Design review of a minibinder against excisionase

The target is an excisionase, or possibly one domain of it. Its site is a largely helical surface where aromatic and aliphatic side chains lie among charged ones.

Target sequence: MISFECIPISTYCKNTGENIEAINKRIQRGLCREGVQVLKIDGVKERWIDLSEVFKWARKNNVANYRAESR

Starting binder, 80 residues: SLAESRALIEELKAIIEPKVDEMVSLLRSPASRRRVRRVANRLLRELEKAPNSSLREISEAAQSIFIKVRGVFWRLAANQ

A model of the two together, with the target as the first chain:
Amino acid sequence: MISFECIPISTYCKNTGENIEAINKRIQRGLCREGVQVLKIDGVKERWIDLSEVFKWARKNNVANYRAESR
Amino acid sequence: SLAESRALIEELKAIIEPKVDEMVSLLRSPASRRRVRRVANRLLRELEKAPNSSLREISEAAQSIFIKVRGVFWRLAANQ
């Protein structure tokens, strides 16, 4: 079975060419959050990326901005 | 078999393409929309050229494609 959405952070970086520092900067800037898009899973040392939460974040941000603009 | 590989490629494209459409719908800039479309189309076309690969290799390539497209999407969405 193919899982597209939740992957180790090293797998994400390998495929995108990004380094872990880019992910850390997104957390620092509030563009994603530990425990949501970037996960620490019990029994697993490496953090994981939940790509479905990335999409959900973008959807929520788009809706919120749209409502503010269209008052 | 070649038939099985072709069927798997079509199945994986059918999973990925709607997700690309959803991502594109959330990008405000025409340039950002075109960039995600261009990357996705190029990578999926490369997948279509690999029916002689094993089923495992095809599946791994499809996962890689999705990760690459979602990465481009994430970077663009973060800047709008």

Nothing here is measured in a lab: every structure and every effect is a computed prediction.

Binder helix 3 sets Trp74 among target Tyr12, Ile23, Arg26, Cys32, Ile49 and Val54, and pairs Arg70 and Arg75 with target Glu5 and Glu18. Helix 1 lays Glu22, Met23 and Leu26 on target Phe55. Each step makes substitutions in the reference, the best binder so far, which is initially the starting design.

Step 1, S59E+Q63A, is predicted to be strongly detrimental to binding. In helix 3, Ser59 has no stable contact, while Gln63 rests on target Phe4 and hydrogen bonds to the target's Ser3 backbone. Alanine cannot make that side-chain bond, but the variant has no reliable placement to confirm this as the cause.

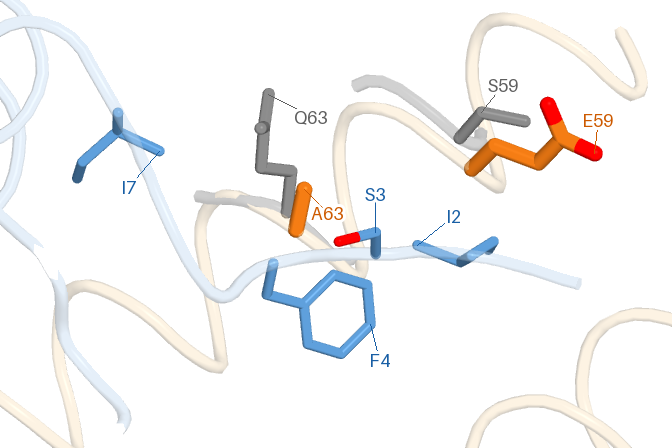
Q63A and S59E near target Ile2, Ser3, Phe4 and Ile7, with old side chains gray, new ones orange and target residues blue. These views use one predicted model apiece and draw its polar contacts as dashes; the text counts only contacts that most of the models share.

In step 2, F66Q+W74R+R75Y+N79D is predicted to make a far poorer binder than the reference. Binder Phe66 normally meets target Phe4, Glu5 and Leu51, while Asn79 has no regular partner. The variant's position is uncertain. Replacing two interface aromatics with polar groups probably costs packing, and Arg74 would bring positive charge toward target Arg26.

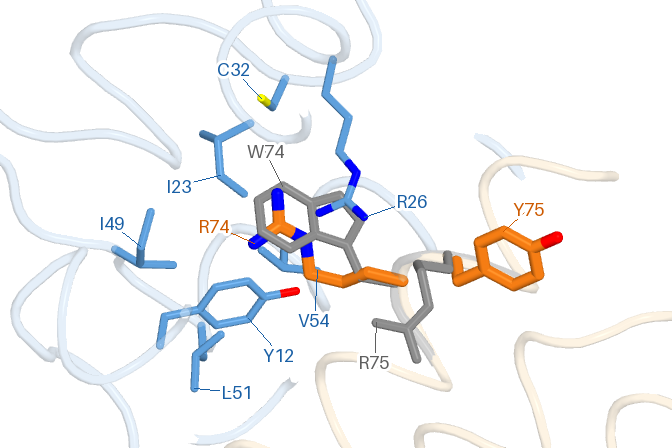
W74R and R75Y, overlaid on the reference pose, with target Tyr12, Ile23, Arg26 and Val54.

Given L12W+W74F in step 3, the variant is expected to fall far short of the reference, and no dependable complex emerges. Phenylalanine may underfill the pocket that holds binder Trp74. However, Leu12 in helix 1, which only grazes target Phe4, gains considerable bulk at the same time.

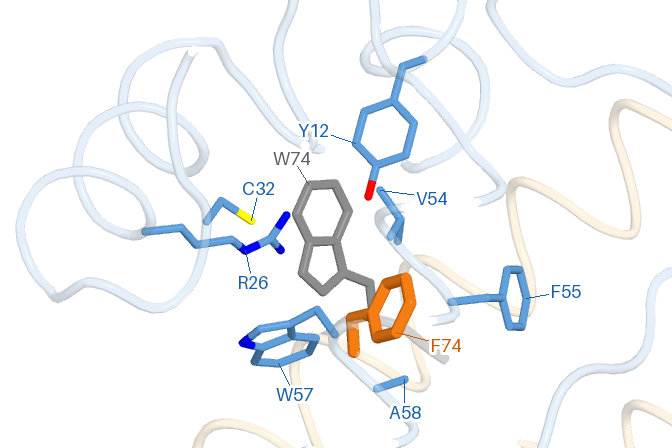
W74F among target Tyr12, Arg26, Cys32, Val54 and Trp57.

Once Q63S+R75M is introduced in step 4, the modelled interaction weakens sharply and its geometry becomes unclear. Methionine cannot keep Arg75's salt bridge to target Glu18, and serine has less reach toward target Ser3 and Phe4. Any relief of the repulsion between binder Arg75 and target Arg26 appears insufficient.

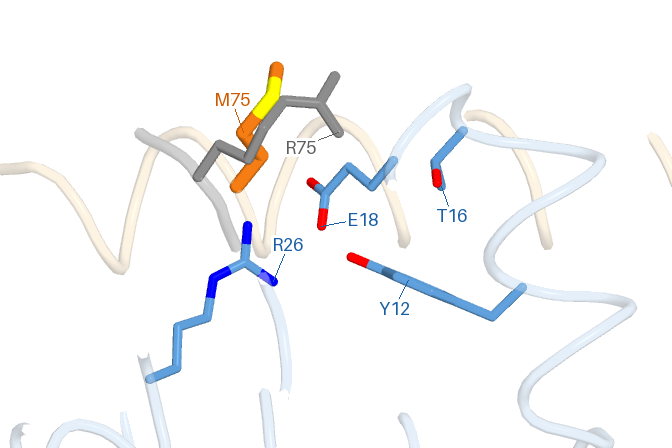
R75M beside target Tyr12, Thr16, Glu18 and Arg26.

Step 5, Q63L+F66R+K68I+R75V, is computed to be highly detrimental. These helix 3 substitutions remove the groups that bond to target Ser3 and Glu18, put a charge where a ring meets target Leu51, and replace the lysine lying against target Asn15. Their effects cannot be separated, and the new contacts are unresolved.

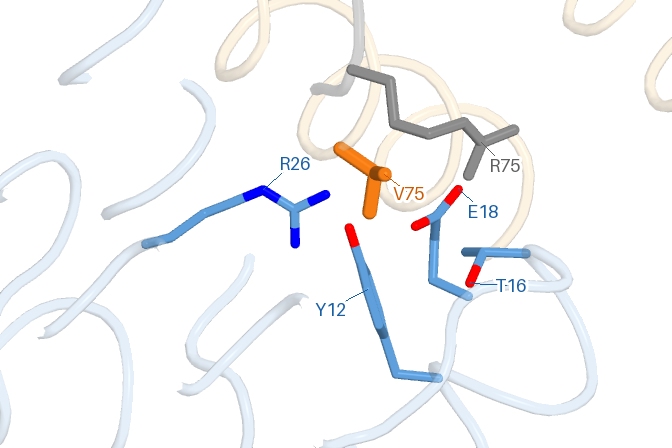
R75V with target Tyr12, Thr16, Glu18 and Arg26.

In step 6, M23L+R56K is predicted to leave a much poorer binder, with no settled orientation. Both substitutions are conservative, but of the original residues only Met23 steadily touches the target, at Phe55. Branched leucine may fit that ring less well than flexible methionine, although the contacts hardly explain so large a loss.

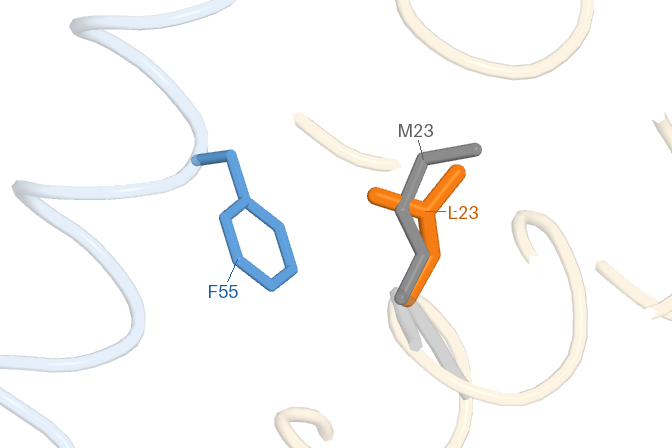
M23L next to target Phe55.

With I67V+R75Y+A77G+A78L, step 7 is expected to bind far less well than the reference and cannot be placed reliably. Valine shortens a side chain seated on target Ile7, Tyr12 and Asn15, and tyrosine gives up the charge facing target Glu18. Both original alanines brush target Trp57, where glycine could loosen the binder helix and leucine could crowd it.

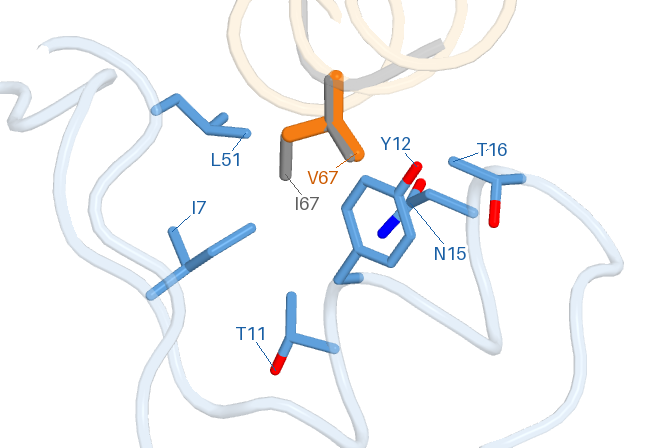
I67V, overlaid on the reference pose, with target Ile7, Tyr12, Asn15 and Leu51.

When step 8 introduces G71P+F73Y+A77I+A78E, predicted binding weakens greatly, leaving no trustworthy arrangement. Binder Gly71 lightly touches target Tyr12, Thr16 and Glu18, and Phe73 covers target Phe55 and Ala58. Proline within helix 3 is a plausible culprit because it interrupts backbone hydrogen bonding, but it is not tested alone.

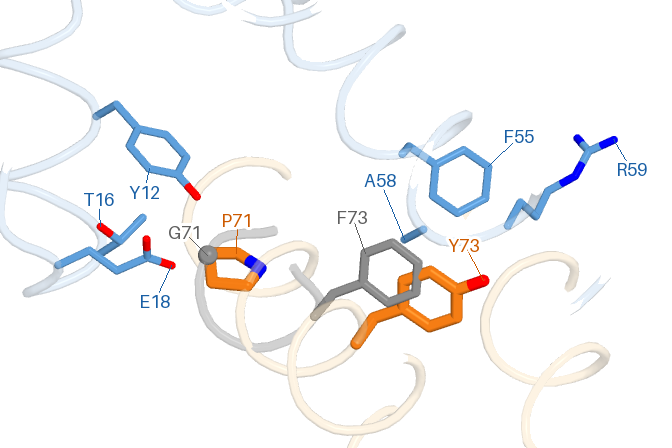
F73Y and G71P with target Tyr12, Glu18, Phe55 and Ala58.

For binding, step 9's R28S+Q63S is predicted to be severely detrimental. Arg28, in a binder loop, only skims target Asn62, Asn65 and Glu69. The variant's contacts are uncertain, but a short residue at position 63 again accompanies a loss, suggesting that reach toward the target's N-terminal segment matters.

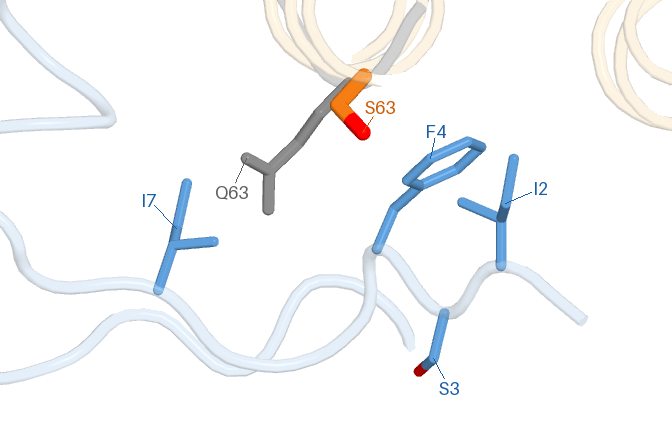
Q63S near target Ile2, Ser3, Phe4 and Ile7.

In step 10, K19H+S64R+G71E+R75S is predicted to give a far poorer binder, with no clear binding mode. It replaces the salt-bridge partners of target Glu5 and Glu18 and the serine that hydrogen bonds to target Asn15. Binder Glu71 might also repel target Glu18.

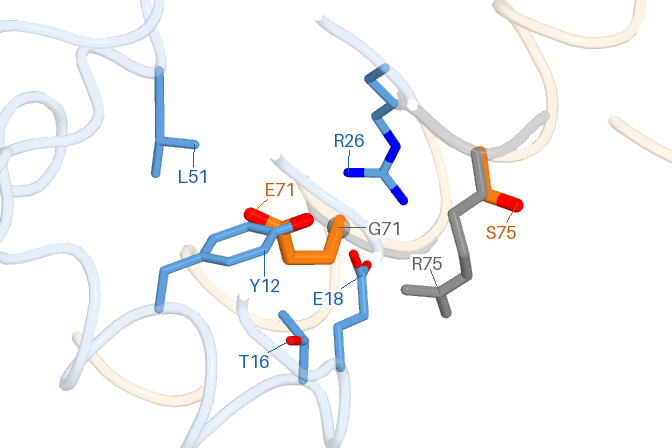
R75S and G71E, overlaid on the reference pose, with target Tyr12, Thr16, Glu18 and Arg26.

Given I15T+S59E in step 11, the variant is expected to surpass the reference in binding. Binder Thr15 gives up isoleucine's packing against target Phe4, while Glu59 gains a faint contact with that ring. These contacts do not readily explain the gain, though it points suspicion for step 1 toward Q63A. Both substitutions enter the reference.

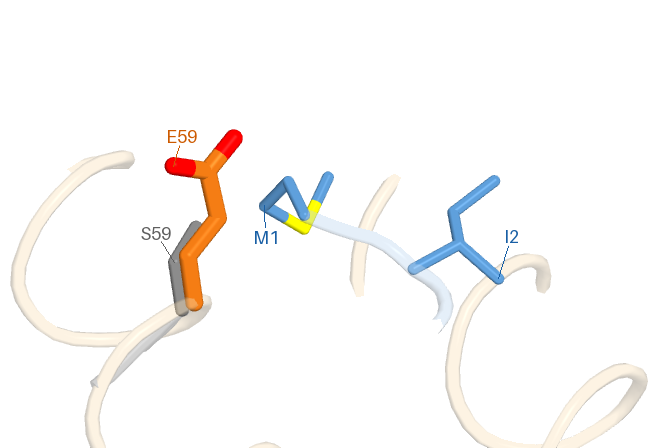
S59E near target Met1 and Ile2.

Once E59V+Q63L+F66Y+R70P is introduced in step 12, the computed interaction weakens markedly. Pro70 touches target Phe55 but lacks arginine's salt bridge to target Glu5 and hydrogen bond to the target's Leu51 backbone, and it may distort the helix. Binder Lys19 also loses its bridge to Glu5. Positions 59 and 63 leave target Phe4 as Tyr66 meets it. A new bridge from binder Glu22 to target Arg59 does not compensate.

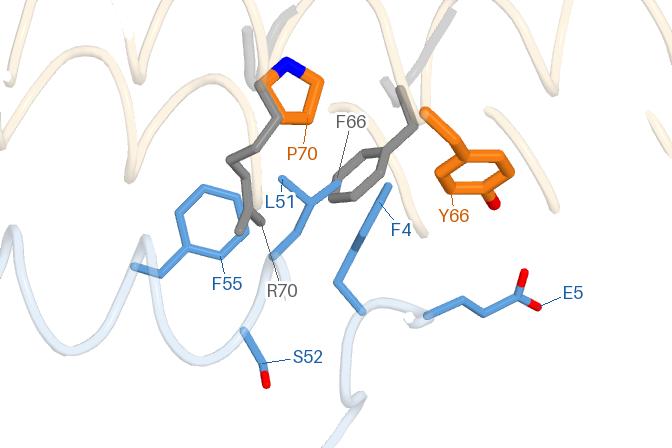
R70P and F66Y with target Phe4, Glu5, Leu51 and Phe55.

Step 13, Q63I+R70F, is predicted to be roughly neutral for binding. Position 63 shifts from target Phe4 to Ile2. Both salt bridges to target Glu5 and the bond to the Leu51 backbone disappear, but Phe70 nestles against target Tyr12, Leu51, Val54 and Phe55. Hydrophobic packing seems to offset the polar losses, and the reference stays unchanged.

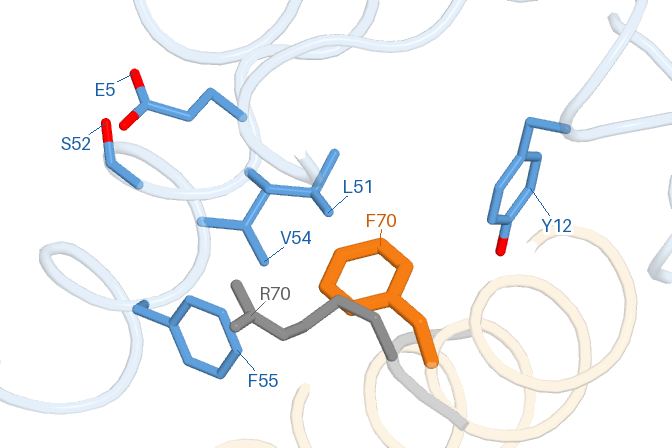
R70F among target Glu5, Tyr12, Leu51, Val54 and Phe55.

In step 14, A50K+F66Y is predicted to make a better binder. Loop position 50 has no steady target contact before or after. Tyr66 exchanges packing on target Leu51 for Phe4 and adds a hydrogen bond to target Glu5, making its hydroxyl a likely, though unisolated, contributor. Binder Glu22, Arg70 and Ala77 also engage target Arg59, Phe55 and Trp57, respectively. Both substitutions are kept, and the loss in step 12 now seems more likely due to tyrosine's companions.

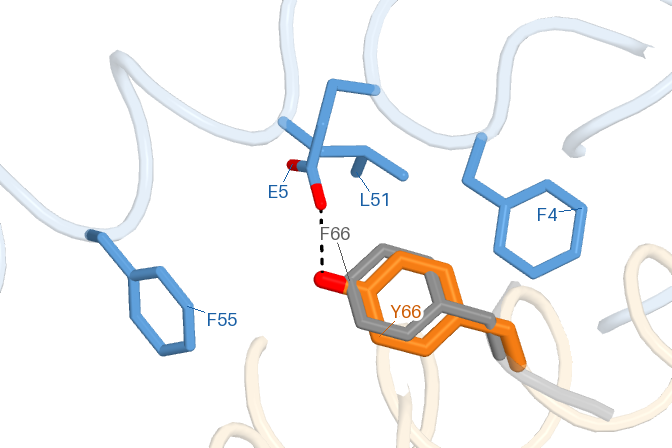
F66Y beside target Phe4, Glu5, Leu51 and Phe55.

With M23V+G71M, step 15 is expected to fall far below the reference, and its docking is uncertain. Valine has less reach toward target Phe55, while methionine may not fit where Gly71 approaches target Tyr12, Thr16 and Glu18. Either could account for the loss.

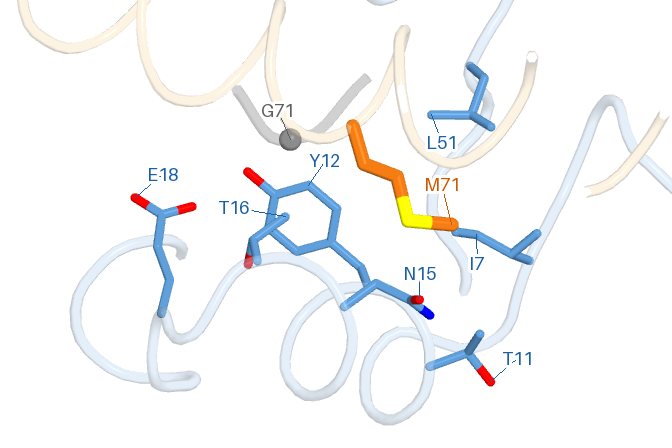
G71M with target Tyr12, Asn15, Thr16 and Glu18.

When step 16 introduces E46K+R56E+V69I+A77L, the modelled interaction strengthens. Position 46 in helix 2 and positions 56 and 69 in helix 3 make no lasting target contact. Leu77 keeps alanine's contact with target Trp57 and extends to Ala58. That added nonpolar coverage may explain the gain, although indirect effects of the others remain possible. Binder Ile16, Gln63 and Phe73 lose contacts with target Phe4, Ser3 and Ala58, respectively. All four substitutions carry forward.

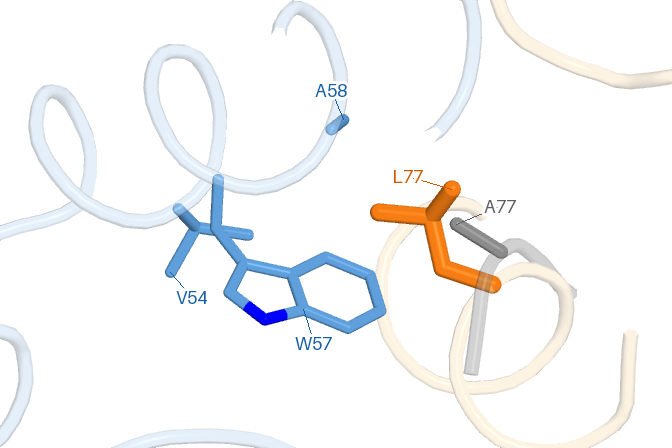
A77L against target Val54, Trp57 and Ala58.

Step 17, S64A+R75P, is predicted to be strongly detrimental. Ala64 loses the hydrogen bond to target Asn15, and Pro75 loses the salt bridge to target Glu18, leaving only glancing contacts at both. Proline may also strain helix 3. Added contacts from binder Ile16 and Gln63 to the target's N-terminal segment do not make up the difference.

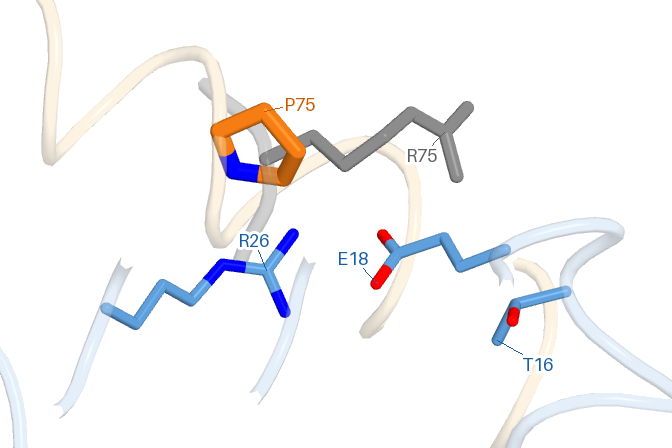
R75P near target Thr16, Glu18 and Arg26.

The best design is that of step 16, carrying I15T+E46K+A50K+R56E+S59E+F66Y+V69I+A77L, and it is predicted to bind far better than the start.

Final sequence: SLAESRALIEELKATIEPKVDEMVSLLRSPASRRRVRRVANRLLRKLEKKPNSSLEEIEEAAQSIYIKIRGVFWRLLANQ

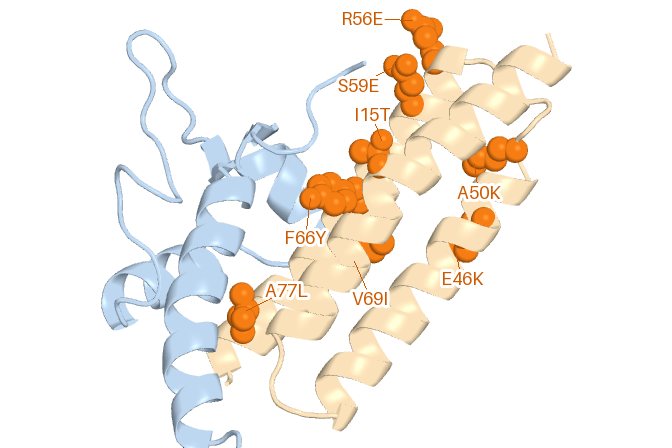
The whole final complex, with the target pale blue, the binder pale orange and side chains that differ from the start as orange spheres.

Against this target, the predictions favor a nonpolar face on binder helix 3: Ile67 against target Ile7 and Tyr12, Phe73 on target Phe55, Trp74 in its pocket, and Leu77 over target Trp57 and Ala58. Met23 and Leu26 from helix 1 add to the cover on target Phe55. Around that face they favor matched polar groups, with binder Lys19, Tyr66 and Arg70 at target Glu5, Ser64 at target Asn15, Arg75 at target Glu18, and Glu22 at target Arg59. Phenylalanine at 70 with isoleucine at 63 is a comparable alternative in the one background tried.

The predictions disfavor proline within helix 3, short side chains at 63, and replacement of binder Met23, Gly71, Trp74 or Arg75. Because every step combines substitutions, each of these preferences remains an inference.